A nanobody at the helical face of BasR

BasR is a transcriptional regulatory protein of the Enterobacteriaceae. The site considered here is a mostly helical surface that mixes nonpolar and polar side chains, bordered by a loop carrying a tyrosine and a tryptophan.

Target sequence: MIRRYQGHSDNLLSDGDLTLNLQTQQVLQQSRPVEVTPKEFALLTRLIMRTGQTVHRETLQQDIYSWQDDPGSNTLEVHIHNLRRKLGRDRIKTVRGVGYRLESQK

Starting nanobody sequence: QVQLVESGGGLVQAGGSLRLSCAASGFTLSKLKMAWFRRAPGKEREFVAAINFAGVFRFYTDSVKGRFTISRDHAKNTVSLQMNSLRPEDTAVYYCAATTLPIRKLTVESFNYWGQGTRVTVSA

The two are predicted to dock like this:
Amino acid sequence: MIRRYQGHSDNLLSDGDLTLNLQTQQVLQQSRPVEVTPKEFALLTRLIMRTGQTVHRETLQQDIYSWQDDPGSNTLEVHIHNLRRKLGRDRIKTVRGVGYRLESQK
Amino acid sequence: QVQLVESGGGLVQAGGSLRLSCAASGFTLSKLKMAWFRRAPGKEREFVAAINFAGVFRFYTDSVKGRFTISRDHAKNTVSLQMNSLRPEDTAVYYCAATTLPIRKLTVESFNYWGQGTRVTVSA
Repeated sequence: MIRRYQGHSDNLLSDGDLTLNLQTQQVLQQSRPVEVTPKEFALLTRLIMRTGQTVHRETLQQDIYSWQDDPGSNTLEVHIHNLRRKLGRDRIKTVRGVGYRLESQK
Repeated sequence: QVQLVESGGGLVQAGGSLRLSCAASGFTLSKLKMAWFRRAPGKEREFVAAINFAGVFRFYTDSVKGRFTISRDHAKNTVSLQMNSLRPEDTAVYYCAATTLPIRKLTVESFNYWGQGTRVTVSA
């Protein structure tokens, strides 16, 4: 069976002024594009799906593994740092010894 | 108890298309790395495609690149395989597979949850 697949409106995640399109991998903040890498998009997807909840470091590390990476190529902390620079440093909170949390912004 | 259930298999003419779906029961797909494998008659199970949680990392075996597309839908808790330009050599039982463990190789041993399979037959 051939199925016409749109996916566009069915795969939007948002919190306040932050919007992710899972089909296009586009990130908008304040209705403006924010350029992210595939690893940054993967992290943000997990964090926004769990807004207000701490996501364990191990989960996030798995989310950025691309099957072609060498072990230790880019660290989770580097990608989180870059996201903070792009989105504002208070948007993502470190929960020491546990992981990270996206703070809800309204 | 986690179960993966494939659907969407069937008989199709060469050059045609099919869309396979995989749904999880008893567990959420949001924690899982997902893959499709297939087993042609008389052959071993082989890797077809894999997708990460966010849908941004996808990997395909060479023989299906450009024809097959793996995708996931978090709202429906499903993973799909769109198969276009099907060939008789694509005839196989297709299996959905999943794991929570780190994967360094895309082989059968890397996946610890499996569906029962859905049959795809591509006629000349």

Residues are numbered sequentially along each chain, not by an antibody scheme. All structures and effects on binding are computed, so they are plausible estimates and not measurements.

In the starting model, the nanobody's CDR2 spans the site. Its F53 lies against target T45, R46, M49 and D63, its F57 meets target P38, K39 and I64 through S66, and its N52 hydrogen bonds to the backbone of target D63. Residues from all three CDRs gather around target W67. Each design is made from, and compared with, the best sequence so far, called the parent sequence.

G55S/R58A/F59L is predicted to impair binding. Binder S55 gains a backbone hydrogen bond to target Q25, and position 58 has no stable contact before or after. Binder F59 reaches target W67 and Q68, whereas leucine keeps only W67. Losing the aromatic surface may outweigh the new bond, but the effects of these CDR2 mutations cannot be separated. The parent sequence stays.

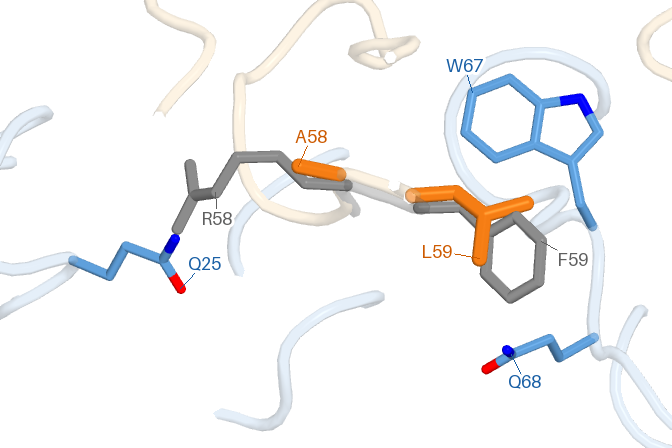
F59L and R58A near target Q25, W67 and Q68, with old side chains in gray, new ones in orange and target residues in blue. In every panel, a dashed line is a polar contact in that particular model; the description keeps to bonds found in a majority of the models.

With R58T alone, the modelled interface improves. Threonine grazes target W67, where arginine has no lasting contact. In CDR3, I103 trades its contact with target W67 for a backbone hydrogen bond to target Q62. Binder S30 loses its backbone bond to target R46, and framework H74 leaves target M49. The benefit may therefore be indirect, arising from how the loops settle. R58T enters the parent sequence.

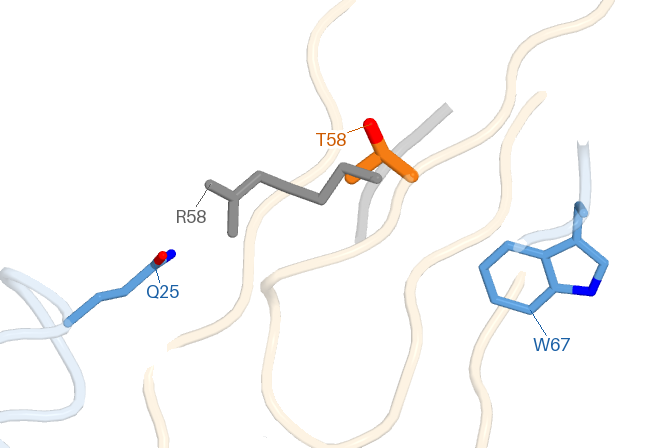
R58T with target Q25 and W67.

K31Y/A50Y/F53H is predicted to be severely damaging. In the parent, binder K31 brushes target R46, binder A50 sits against target W67, and binder F53 covers target T45, R46 and D63. The variant cannot be placed reliably, so its contacts are unknown. Crowding by tyrosine at position 50 and a more polar ring at 53 are both plausible causes, and the design is set aside.

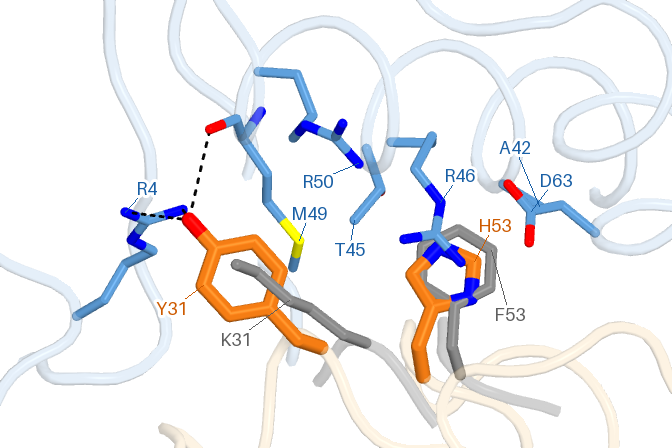
F53H and K31Y with target residues including T45, R46, M49 and D63.

Under S30G/K33R/F53L, the modelled interface deteriorates sharply. The parent's CDR1 rests S30 against target M49 and brings K33 just within reach of target Q62, but the variant has no dependable binding orientation. Leucine may be a poor substitute for the flat ring of binder F53, although any of the mutations could contribute. None is carried forward from this design.

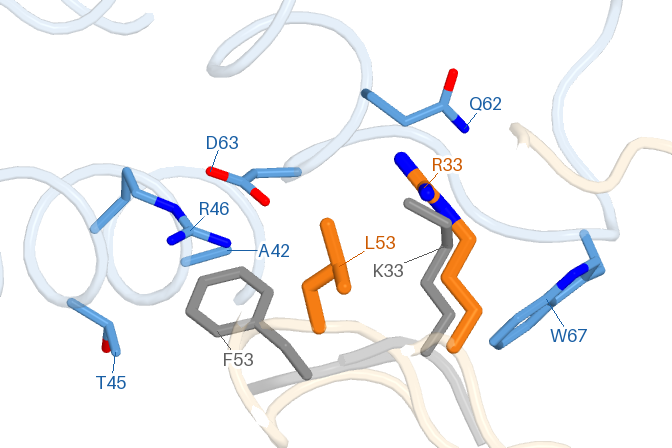
F53L and K33R with target residues including T45, R46, Q62 and W67.

S30G by itself is predicted to be tolerated, with essentially no change. The serine's contact with target M49 gives way to a glancing approach to target R46. This side chain seems to contribute little, which points to the other mutations, or their combination, in the preceding design. The parent sequence keeps S30.

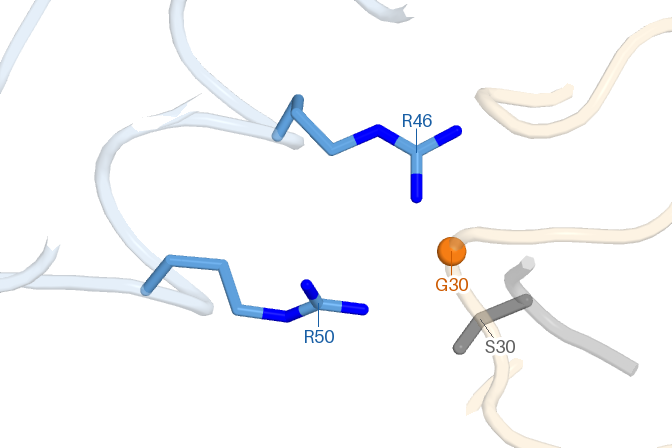
S30G near target R46 and R50, with the old binder laid onto the new pose.

F59R leaves predicted binding about the same. Arginine keeps the contact with target W67 but loses Q68. Elsewhere, binder S30 regains its bond to target R46, binder F57 and H74 meet target Y65 and M49 respectively, and binder I103 loses its bond to target Q62. Arginine's planar end can lie against an aromatic ring, which may let it stand in for phenylalanine. The parent is unchanged.

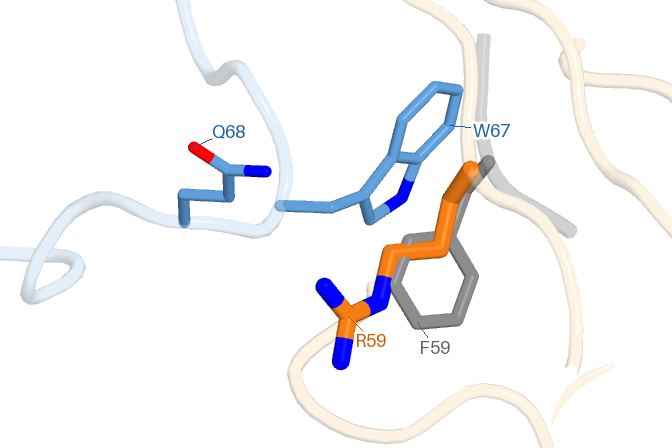
F59R beside target W67 and Q68.

N52Y is predicted to impair binding greatly. In the current parent, this CDR2 asparagine lies against target W67, while the tyrosine variant has no well-defined position on the target. A large ring probably does not fit so near the middle of the interface. N52 is retained.

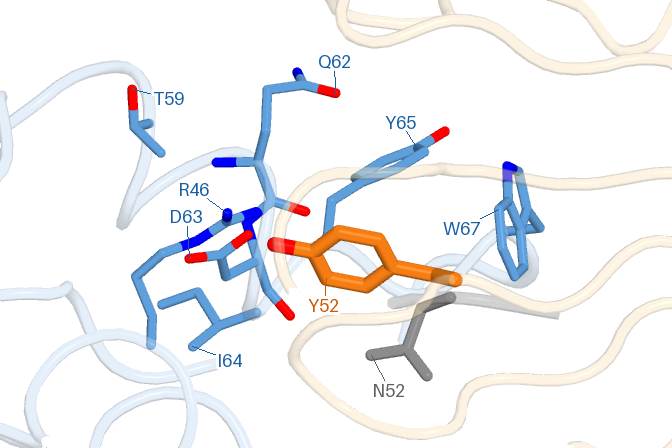
N52Y laid onto the earlier design's pose, among target residues including Q62, D63, Y65 and W67.

With K33R/N52T/F53Y, the modelled interface deteriorates badly. In the parent these positions touch target Q62, W67 and the patch around T45 respectively, but the variant's placement is too uncertain for comparison. Tyrosine preserves the ring at 53 yet adds a hydroxyl that may be hard to accommodate. The other mutations could equally be involved, and the parent stands.

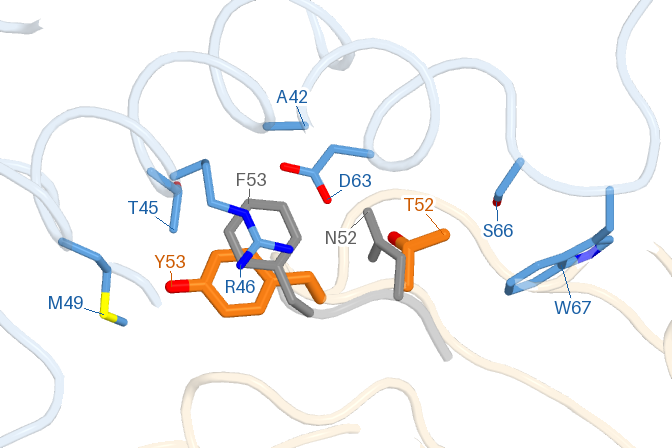
F53Y and N52T with target residues including T45, R46, D63 and W67.

S30A is predicted to be neutral. Alanine gives up the serine's contact with target M49 and finds no consistent replacement. Together with S30G, this suggests that neither that contact nor the hydroxyl matters much. The mutation is not kept.

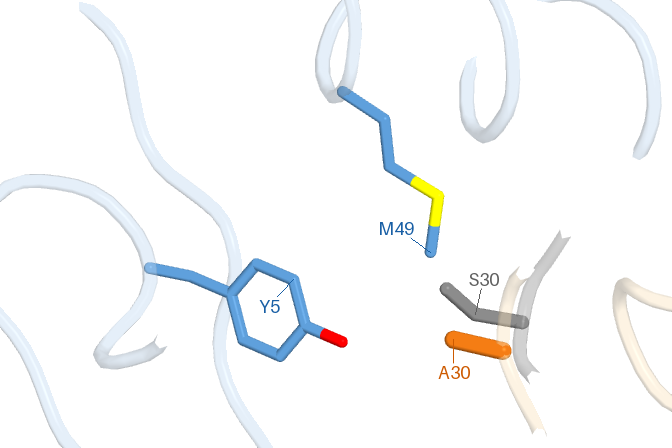
S30A with target Y5 and M49.

N52T alone is predicted to be damaging. Threonine still lies against target W67, which binder K33 and I103 now also contact, and binder F59 reaches target S66. However, binder V56 leaves target Q25 and binder P102 leaves target Q62. These exchanges do not clearly explain the result, though a branched side chain may seat CDR2 less well than asparagine does. The parent keeps N52.

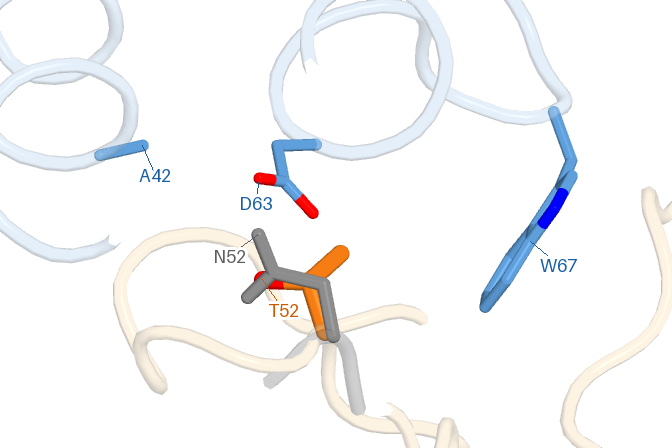
N52T with target A42, D63 and W67.

K31I is predicted to improve binding greatly. Where lysine only skims target R46, isoleucine makes a backbone hydrogen bond to it. Its CDR1 neighbours also engage: L29 gains a backbone bond to target R46 and contact with target M49, and L32 meets target T59. Binder V56 and F59 lose their contacts with target Q25 and Q68 respectively. An isoleucine side chain cannot hydrogen bond, so a likely explanation is that removing a positive charge near the target arginine lets the whole loop approach. K31I joins R58T in the parent sequence.

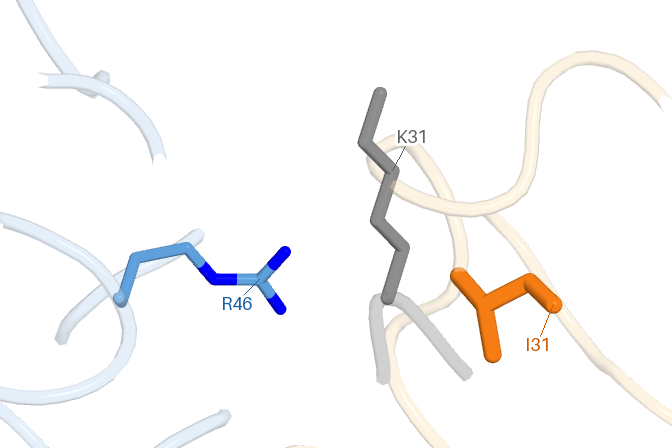
K31I beside target R46.

On mutation F57T, the modelled interface deteriorates severely. The CDR2 phenylalanine bridges target P38, K39, I64, S66 and W67, while threonine makes only faint contact with target Y65, S66 and W67. The small polar residue apparently cannot fill the space between helix and loop that the ring occupies. F57 stays.

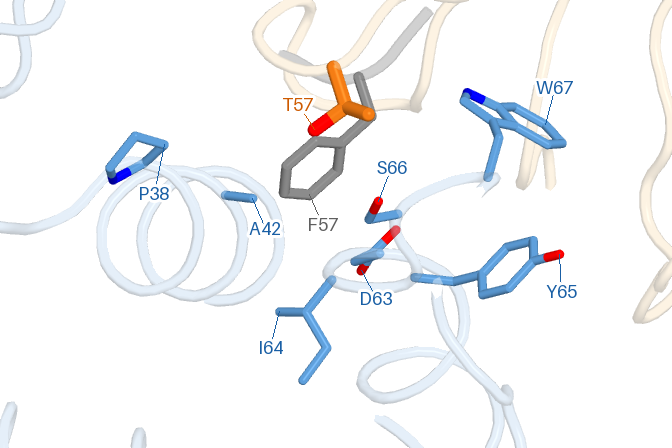
F57T among target residues including P38, I64, Y65, S66 and W67.

K33Y/F53N/I103S is predicted to be strongly damaging. In the parent, binder K33 hydrogen bonds to both the backbone and side chain of target Q62, whereas tyrosine merely lies against target Y65 and W67. Asparagine at 53 replaces the ring's coverage of target T45, R46 and M49 with marginal contact at R46 and D63. Serine at 103 meets target W67 but lacks the backbone bond to Q62. The nanobody shifts, and CDR1 loses its bonds to target R46. Several anchors seem to fail together, and the design is discarded.

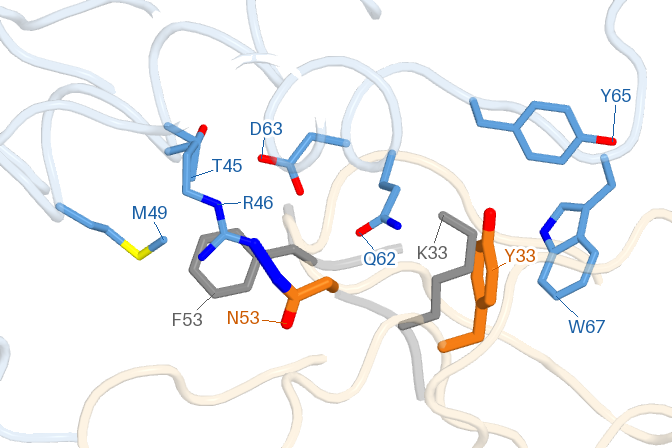
K33Y and F53N with target residues including R46, Q62, Y65 and W67.

L32I/K33R/I103S is predicted to be advantageous. Binder I32 keeps the contact with target Q62 but not T59. Binder R33 still hydrogen bonds to target Q62 and lies against W67, although the bond to the Q62 backbone goes. Binder S103 also loses a backbone bond and only brushes target Q62. The contacts do not account for the gain, and no single mutation can be credited. The result does suggest that K33R and I103S are not inherently harmful, since their earlier failures all include a change at F53. All three enter the parent sequence.

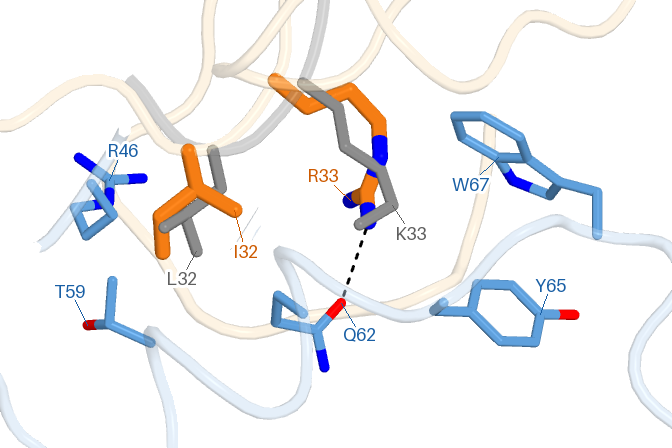
L32I and K33R with target residues including T59, Q62 and W67.

N52L/F53V/F59V is predicted to impair binding severely. Leucine at 52 touches target W67 but cannot make the asparagine's hydrogen bond to the D63 backbone. Valine at 53 no longer holds target T45, R46 or M49, while valine at 59 retains W67. Binder A54 moves from target A42 and T45 to R46 and D63, and binder L29 leaves target M49. The losses at 52 and 53 are the likeliest causes, and the parent is retained.

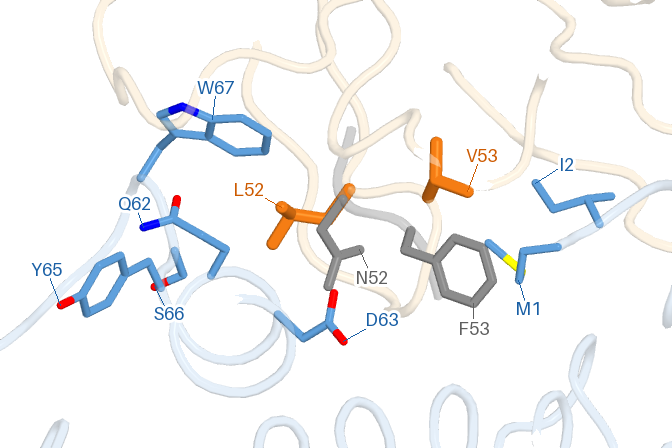
N52L and F53V with target residues including Q62, D63 and W67.

With A54H, the modelled interface deteriorates. Histidine keeps the alanine's contacts with target A42 and T45 and also reaches target D63, bonding to its backbone. Binder N52 loses its own bond there and turns to the backbones of target Q62 and Y65, while binder F53 loses target T45. The larger residue seems to gain its contacts by displacing well-seated neighbours, and it is not kept.

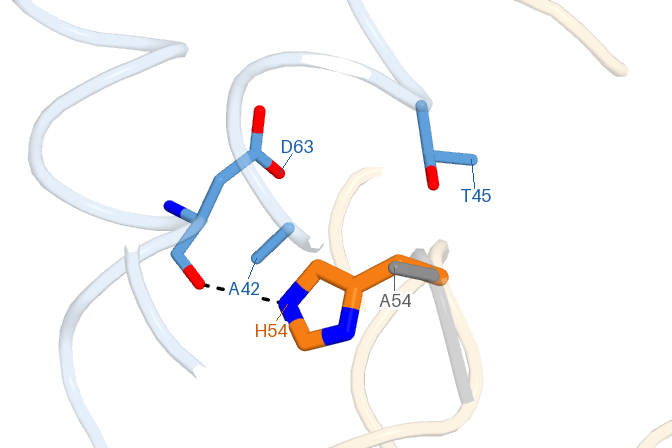
A54H with target A42, T45 and D63.

The best design overall is K31I/L32I/K33R/R58T/I103S. Its interface is modelled with confidence, and it is predicted to bind far better than the starting nanobody.

Final sequence: QVQLVESGGGLVQAGGSLRLSCAASGFTLSIIRMAWFRRAPGKEREFVAAINFAGVFTFYTDSVKGRFTISRDHAKNTVSLQMNSLRPEDTAVYYCAATTLPSRKLTVESFNYWGQGTRVTVSA

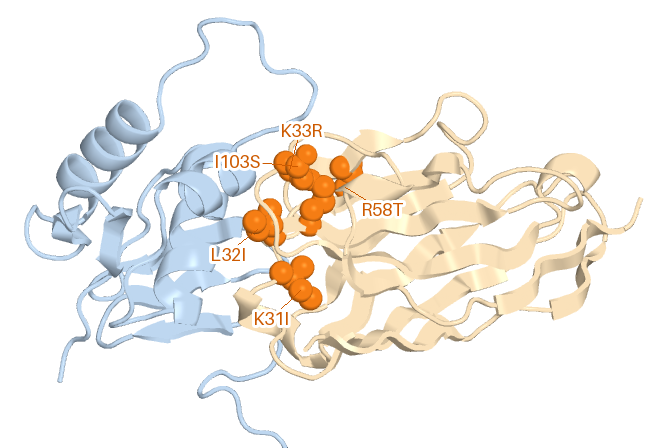
The whole final complex, with the target in pale blue, the binder in pale orange and the side chains that differ from the start as orange spheres.

The predictions favor a binder built around two aromatic rings in CDR2: F53 over target T45, R46 and M49, and F57 between target P38 and the W67 loop. The evidence for F57 is direct, while that for F53 comes from combined mutations, all strongly unfavorable. Beside these rings, the models prefer asparagine at binder position 52, bonded to the backbone of target D63, and a small alanine at 54 against target A42 and T45.

In CDR1, they favor uncharged isoleucine at 31, with backbone bonds from the loop to target R46, and a long hydrogen bond donor such as arginine or lysine at 33, reaching target Q62 and W67. Threonine is preferred to arginine at binder position 58, while 30 accepts several small residues and 59 accepts phenylalanine or arginine. The predictions argue against lysine at 31, bulky or branched residues at 52, enlargement at 54, and replacing the phenylalanine at either 53 or 57.